Target, a monooxygenase from Streptomycetaceae: MTTSAAALSPPAAGTGTKPPLRRVLGKFATGVAVIASQGERGPVGVLVNSFTSVSLTPPSVLFCISTASRTWPSIERSGFFAASFLADGQRTAAERFWRSDDDRFSGSPVMTASTGAPVLSEALGYVDCKVTDVLTRDDHHVVLGEVVDAGVLNAGRPLLFFEGAWNTAQEPAA

Starting design, a 65-residue minibinder: SPYDILELFRKLAPGALSGPDYFETDAIHSEEDAKQFIKDILVEDYGKTEEEAEEIVEEIAEEVR

Computed backbone of the complex, before any changes:
């Protein structure tokens, strides 16, 4: 694979080529969240870095999900989702969401929120949401939710994503 | 599997996936989906021609078999 690896190097900086949008967007560091809903055979979910708050009064959030998502049909059917905000110790749990098999939640303790949506109980915190609006643009849905319950679960540092890689935060100053 | 193809690509091109594309394997349903996804990145971000991207993707697919 050595020759193939060399062929996959990105163009050198300063060649006059505009940077790809993916590289530019990678400069915006994010947390990561598991968006989950109850499926017919147990929890279903997807890892996103598109989660954000919209307002506190009324309490609302959003995330983006592909129109081809295996998880979206369950969210759409139930009308509910939870977002679990991952800790830096949950990198292996996050990486299970890179595959589509039934093992996404294996080894991760799950609790059931008030709406029935699954929450990863080892996460830093969660919001439990009712879907209120869906805007479909191109190949994604923008999904808005009203927060019906929320909690801080565990102390710790966030799992971060920056420049295409996992990252961690320094402990905040007291 | 399509996920094995994606996993090998991530090893060969660290940092190639940023933003929403990195976490959206939930939308990959077949080996052809995974190949097309990688080809698009190779053309858009790595300056490959369609022919070069196709060759690289087929090498990746053979390696995971």
């Amino acid at each position: 694979m050595t020759t193939s690896a060399a062929a996959l190097s990105p163009p050198a900086a300063g060649t006059g080529t505009k940077p790809p949008l993916r590289r530019v967007l990678g400069k915006f560091a994010t947390g990561v969240a598991v968006i989950a809903s109850q499926g017919e055979r147990g929890p279903v979910g997807v890892l996103v870095n598109s989660f954000t708050s919209v307002s506190l009064t009324p309490p609302s959030v959003l995330f983006c999900i592909s129109t081809a998502s295996r998880t979206w049909p369950s969210i759409e059917r139930s009308g509910f989702f939870a977002a679990s905000f991952l800790a830096d110790g949950q990198r292996t749990a996050a990486e299970r969401f890179w595959r589509s098999d039934d093992d996404r939640f294996s080894g991760s303790p799950v609790m059931t929120a008030s709406t029935g949506a699954p929450v990863l109980s080892e996460a830093l915190g969660y919001v439990d949401c009712k879907v209120t609006d869906v805007l479909t643009r191109d190949d994604h849905h923008v999904v808005l939710g009203e927060v019906v319950d929320a909690g801080v679960l565990n102390a710790g540092r966030p799992l971060l994503f920056f420049e295409g890689a996992w990252n961690t935060a320094q402990e905040p100053a007291a | 599997s399509p996920y094995d193809i994606l996993e090998l690509f991530r090893k060969l091109a660290p940092g190639a996936l940023s933003g929403p594309d990195y976490f959206e394997t939930d939308a990959i349903h077949s080996e052809e989906d995974a190949k097309q996804f990688i080809k698009d990145i190779l053309v858009e971000d790595y300056g490959k021609t369609e022919e070069e991207a196709e060759e690289i993707v087929e090498e990746i697919a053979e390696e995971v078999r």

The site centred on a hydrophobic patch of the target, formed by V32, L47, W98 and F161, beside a polar stretch from A68 to T71. Binder helix 2 set Y22 and F23 against the patch and D26 against the polar stretch. Helix 1 ran past target W98 and R99, helix 3 met target R22, and helix 4 lay near the target's N-terminus. All structures and binding changes here were predicted by computation, not observed in experiments. Each mutant was made from and compared with the reference, the best design up to that point.

With L17M in place, the target was predicted to be engaged about as well as by the reference. Leucine and methionine at this loop position both only grazed target F161 and G164, so there was probably little to gain or lose. L17 stayed.

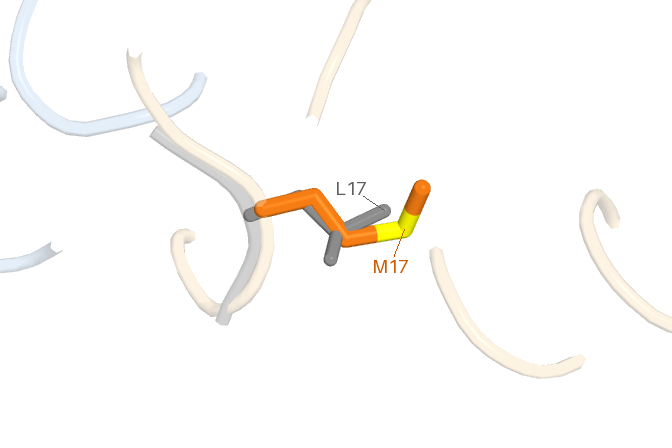
L17M, with the old side chain in gray and the new in orange; target residues, blue in the close-ups, are too distant to be drawn here. Dashes in these pictures mark polar contacts in a single prediction; the text follows the consensus of the predictions, so the two can differ.

Against the reference, F23L kept predicted affinity near baseline. In helix 2, F23 had rested against target V32, L47, N49 and F161. Leucine gave up V32 but reached target V48 and W98, suggesting that a sizeable aliphatic group could stand in for the ring. F23 was retained.

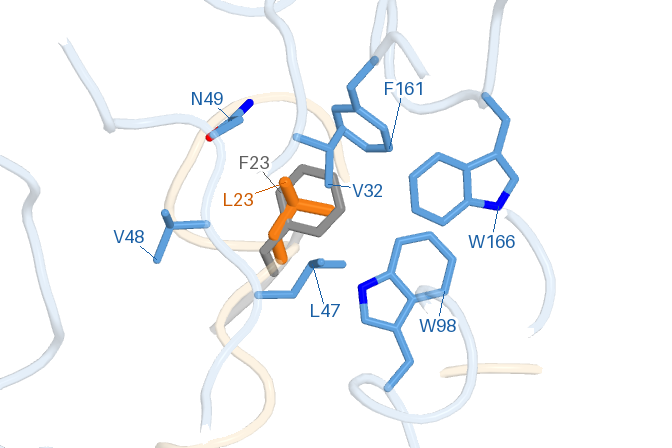
F23L among target V32, L47, V48, N49, W98, F161 and W166.

The D21Y mutant's modelled engagement remained roughly steady. This helix 2 position traded a salt bridge with target R22 for packing against target H140. Binder H29 and the backbone of binder D45 gained hydrogen bonds to target R70 and R23, respectively, which may have offset the loss. D21 stayed.

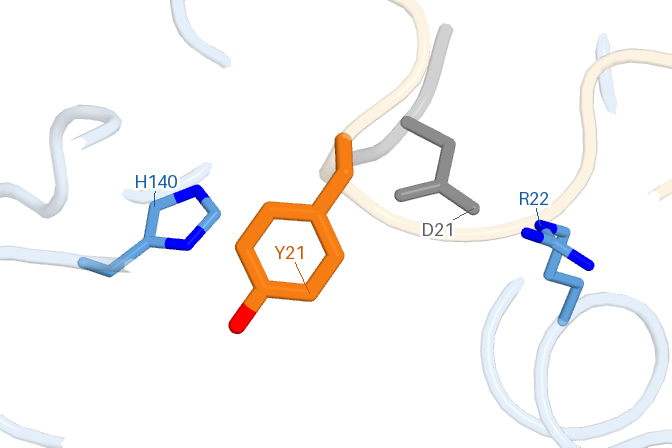
D21Y with target R22 and H140.

With D26Y, predicted binding was worse than the reference's. The aspartate in helix 2 had hydrogen-bonded to target S69, T71 and the R70 backbone, and formed a salt bridge with target R104. The mutant could not be placed reliably, but a bulky neutral ring seemed a poor substitute for a carboxylate among these donors. It was dropped.

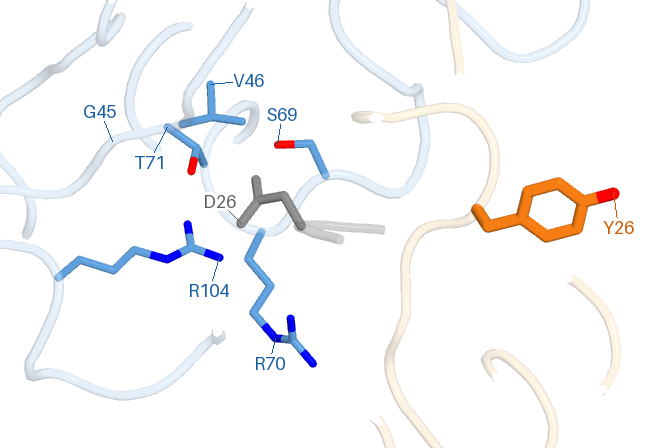
D26Y overlaid on the reference pose, with target V46, S69, R70, T71 and R104.

Relative to the reference, E63R raised predicted affinity. The glutamate in helix 4 had leaned on target M1, whereas arginine only brushed target A5. Elsewhere, the binder's Y22 backbone gained a hydrogen bond to target W98 and its D45 packed against target R22, while its T25 lost a bond to the target F97 backbone. The arginine's own contacts did not explain the gain. This mutant became the reference.

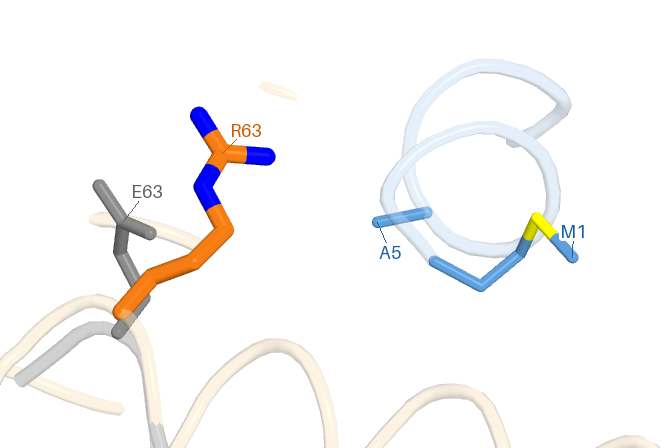
E63R with target M1 and A5.

The D45A mutant's engagement was predicted to weaken. Alanine in helix 3 still touched target P20 but lost the aspartate's packing and salt bridge with target R22, a plausible cause of the decline. Binder S18 and E59 also lost contact with target E163 and M1, respectively. D45 was kept.

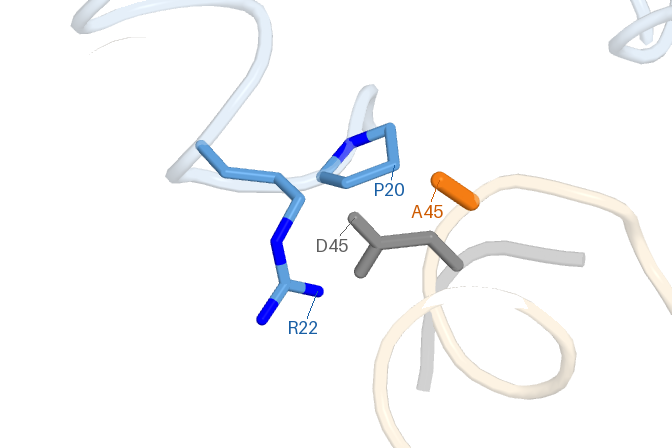
D45A with target P20 and R22.

With E24D in place, the target was engaged better in the model than by the reference. Both acids at this helix 2 position hydrogen-bonded to target H140, and binder Y22 lost a hydrogen bond to target E95. The shorter side chain may have held the histidine at less cost in flexibility, though the contacts did not establish this. E24D joined E63R in the reference.

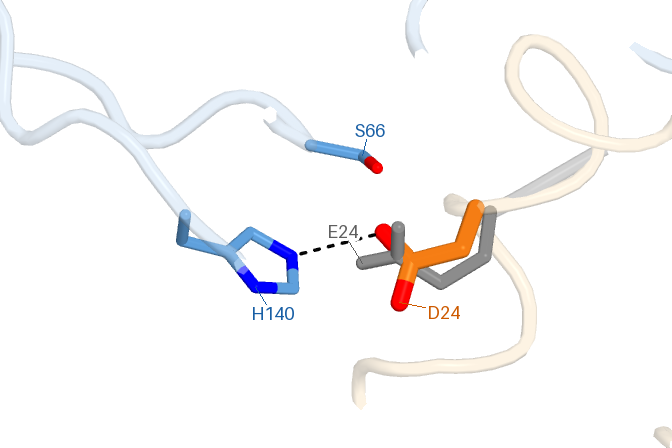
E24D with target S66 and H140.

E59Y left computed affinity at about the reference level. The glutamate in helix 4 had lain against target M1, while tyrosine scarcely reached target T2. Binder Y3 gained a hydrogen bond to target R70, with no evident net benefit. The mutation was not carried forward.

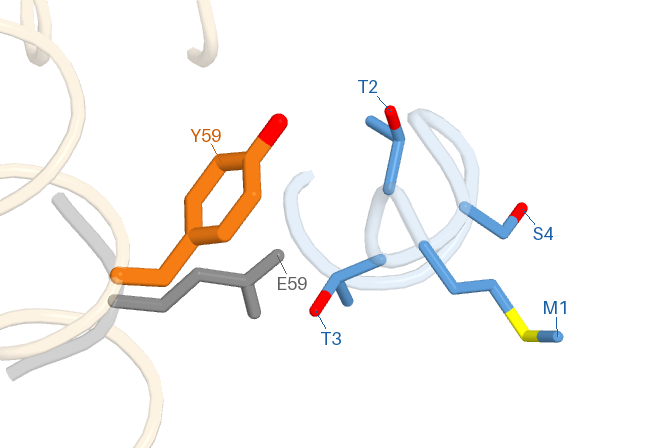
E59Y with target M1, T2, T3 and S4.

The T25V mutant's predicted engagement fell. Threonine in helix 2 had both packed against target W98 and hydrogen-bonded to its backbone. Valine, similar in shape but lacking the hydroxyl, kept only the packing, which pointed to the polar bond as the useful feature. Binder Y22 also swapped its backbone hydrogen bond to that tryptophan for a side-chain one. T25 stayed.

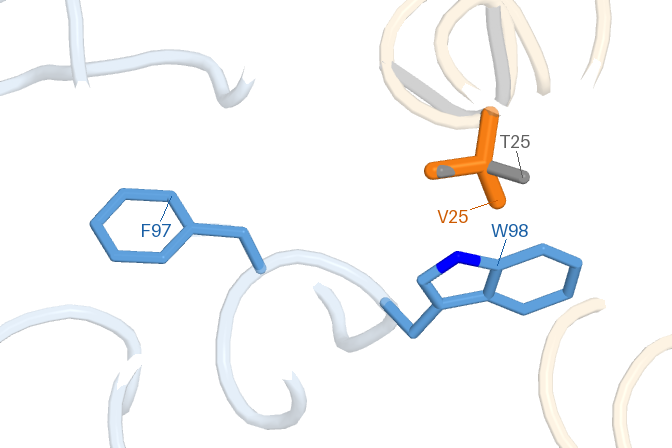
T25V with target F97 and W98.

With T25L, the target was predicted to be held far less well than by the reference. Leucine likewise touched target W98 without the hydrogen bond. In addition, binder L6 and the Y22 backbone lost their contacts with that tryptophan, and binder A13 left target L8. Extra bulk probably compounded the missing hydroxyl, and the mutant was discarded.

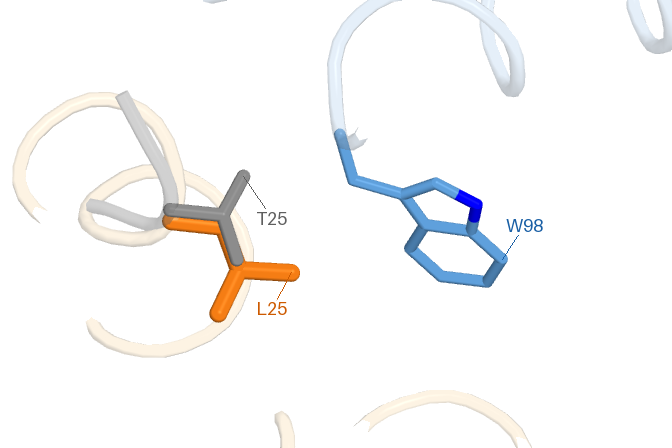
T25L with target W98.

Compared with the reference, D24G sharply lowered predicted affinity. The hydrogen bond to target H140 disappeared and the binder shifted, with glycine pairing backbone to backbone with target L47 and S66. Binder L6 lost target W98, and binder R10 lost its salt bridge to target E95. Removing an anchor while loosening helix 2 may have allowed the move. D24 remained.

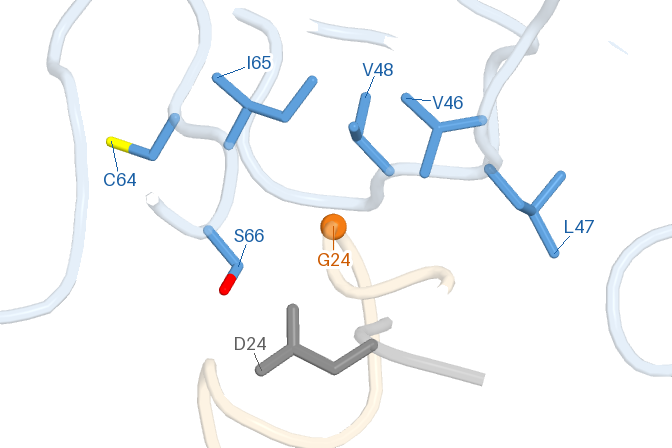
D24G, with the reference binder overlaid on the mutant pose, near target V46, L47, V48, C64, I65 and S66.

The D21F mutant's computed engagement dropped steeply. The salt bridge to target R22 was lost, and the backbones of binder F21 and G19 bonded to target N49, while binder Y22 came away from target W98 and W166. Since tyrosine had lost the same salt bridge without penalty, the rearrangement around helix 2 was the likelier cause. The reference was unchanged.

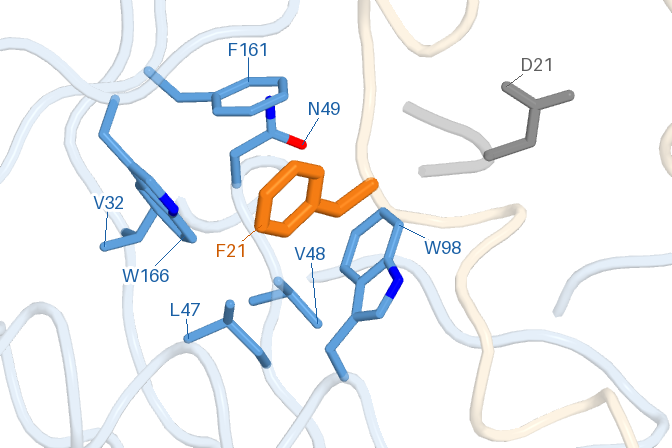
D21F, with the reference binder overlaid on the mutant pose, near target V32, L47, N49, W98, F161 and W166.

With D26P in place, modelled binding was far worse than the reference's. No dependable pose emerged, so the new contacts were unknown. Proline lacks both the carboxylate that had engaged target S69, T71 and R104 and a backbone NH, so it probably compromised the main-chain pairing with target R70 as well. D26 was kept.

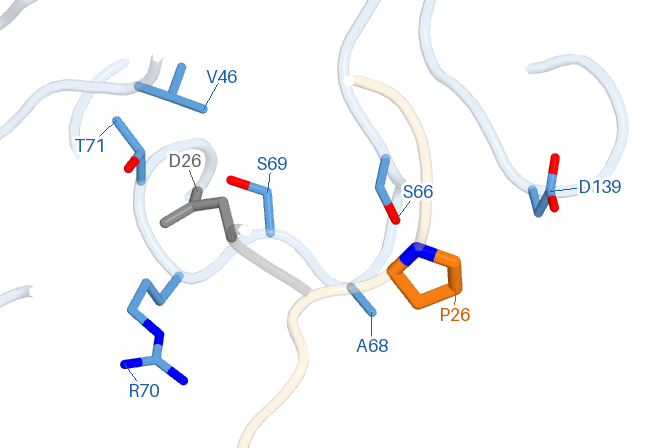
D26P overlaid on the reference pose, with target V46, A68, S69, R70 and T71.

L6G took predicted affinity far below the reference. Leucine in helix 1 had packed against target W98, and the mutant's position on the target was uncertain. Glycine removed that hydrophobic side chain and may also have destabilized the helix. L6 stayed.

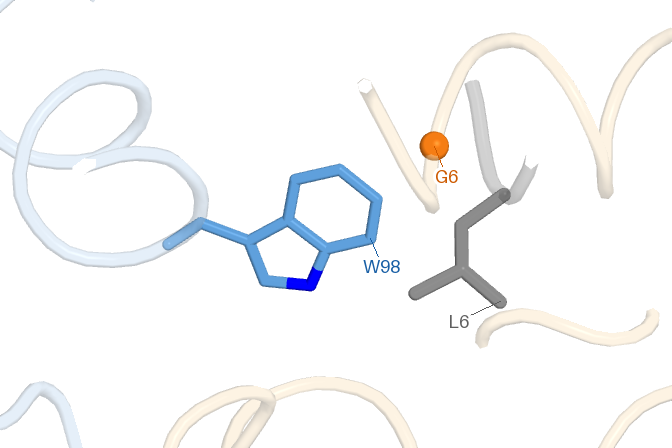
L6G overlaid on the reference pose, with target W98.

The D21P mutant's engagement was predicted to fade greatly. Proline exchanged the salt bridge with target R22 for contact with target H140, much as the tolerated tyrosine had. As with D21F, however, binder Y22 lost its hold on target W98 and W166, again implicating disturbance of the neighbouring aromatic residue. The mutant was set aside.

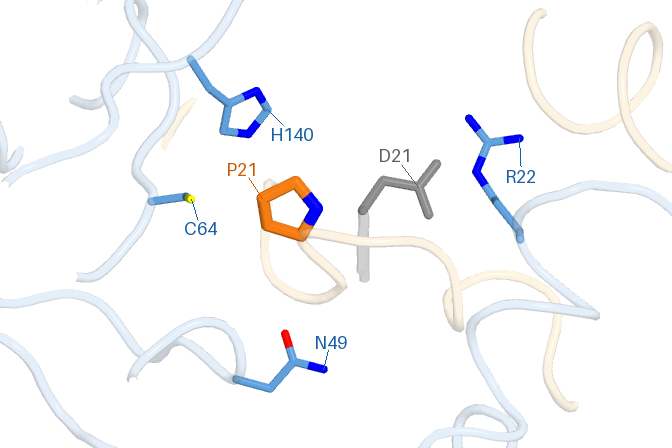
D21P with target R22, N49, C64 and H140.

With Y22F, the target was predicted to be engaged better than by the reference. The ring in helix 2 still lay against target W98, F161 and W166, and the backbone bond to W98 survived. Binder Y3 and E59 gained hydrogen bonds to target R70 and the T2 backbone, respectively, while binder D26 lost a backbone bond to R70. The hydroxyl, no longer bonded to target E95 since E24D, may have been a burden in these nonpolar surroundings. Y22F entered the reference.

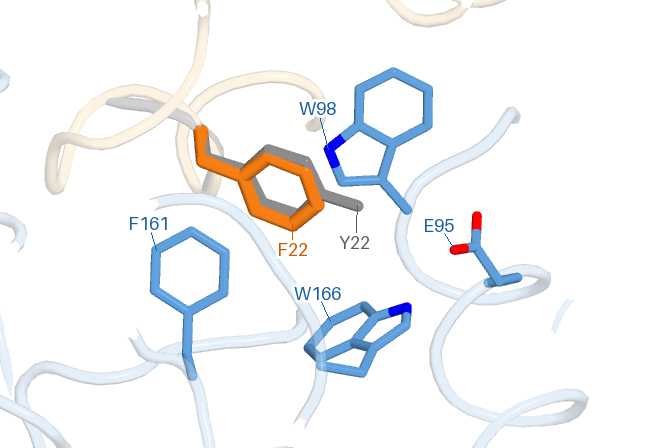
Y22F with target E95, W98, F161 and W166.

Against this reference, F23V greatly reduced computed affinity. Phenylalanine had spanned target V32, L47, V48, N49, F161 and W166, whereas valine reached only target V48 and I65. Binder F22 lost its backbone bond to target W98, and binder E7 its salt bridge to target R99. Unlike the leucine tolerated earlier, valine was probably too short to fill the space, and its beta branch suits a helix less well. F23 was retained.

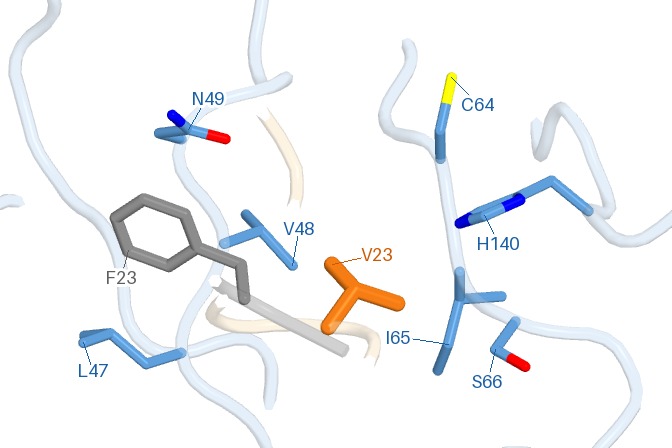
F23V with target L47, V48, N49, C64, I65, S66 and H140.

The best design carried Y22F, E24D and E63R, and was predicted to bind far better than the starting design, with a confidently modelled interface.

Final sequence: SPYDILELFRKLAPGALSGPDFFDTDAIHSEEDAKQFIKDILVEDYGKTEEEAEEIVEEIAERVR

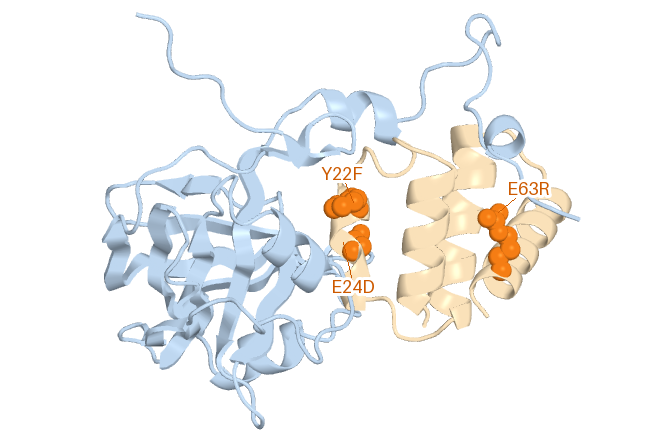
The whole final complex, with the target in pale blue, the binder in pale orange and the Y22F, E24D and E63R side chains as orange spheres.

Overall, the predictions favored an interface carried by binder helix 2. Position 22 did best as phenylalanine against target W98, F161 and W166, and position 23 needed a large hydrophobe, phenylalanine or leucine. The polar positions that followed were best kept short: aspartate at 24 for target H140, threonine at 25 for the target W98 backbone, and aspartate at 26 for target S69, R70, T71 and R104. Outside this helix, the predictions favored leucine at 6 against target W98, aspartate at 45 against target R22 and, for unclear reasons, arginine at 63.

Binder positions 17 and 59 tolerated the substitutions tried, and 21 accepted tyrosine but not phenylalanine or proline. The predictions also argued against glycine at 6 or 24, valine at 23, purely hydrophobic side chains at 25, and removing the carboxylate at 26 or 45.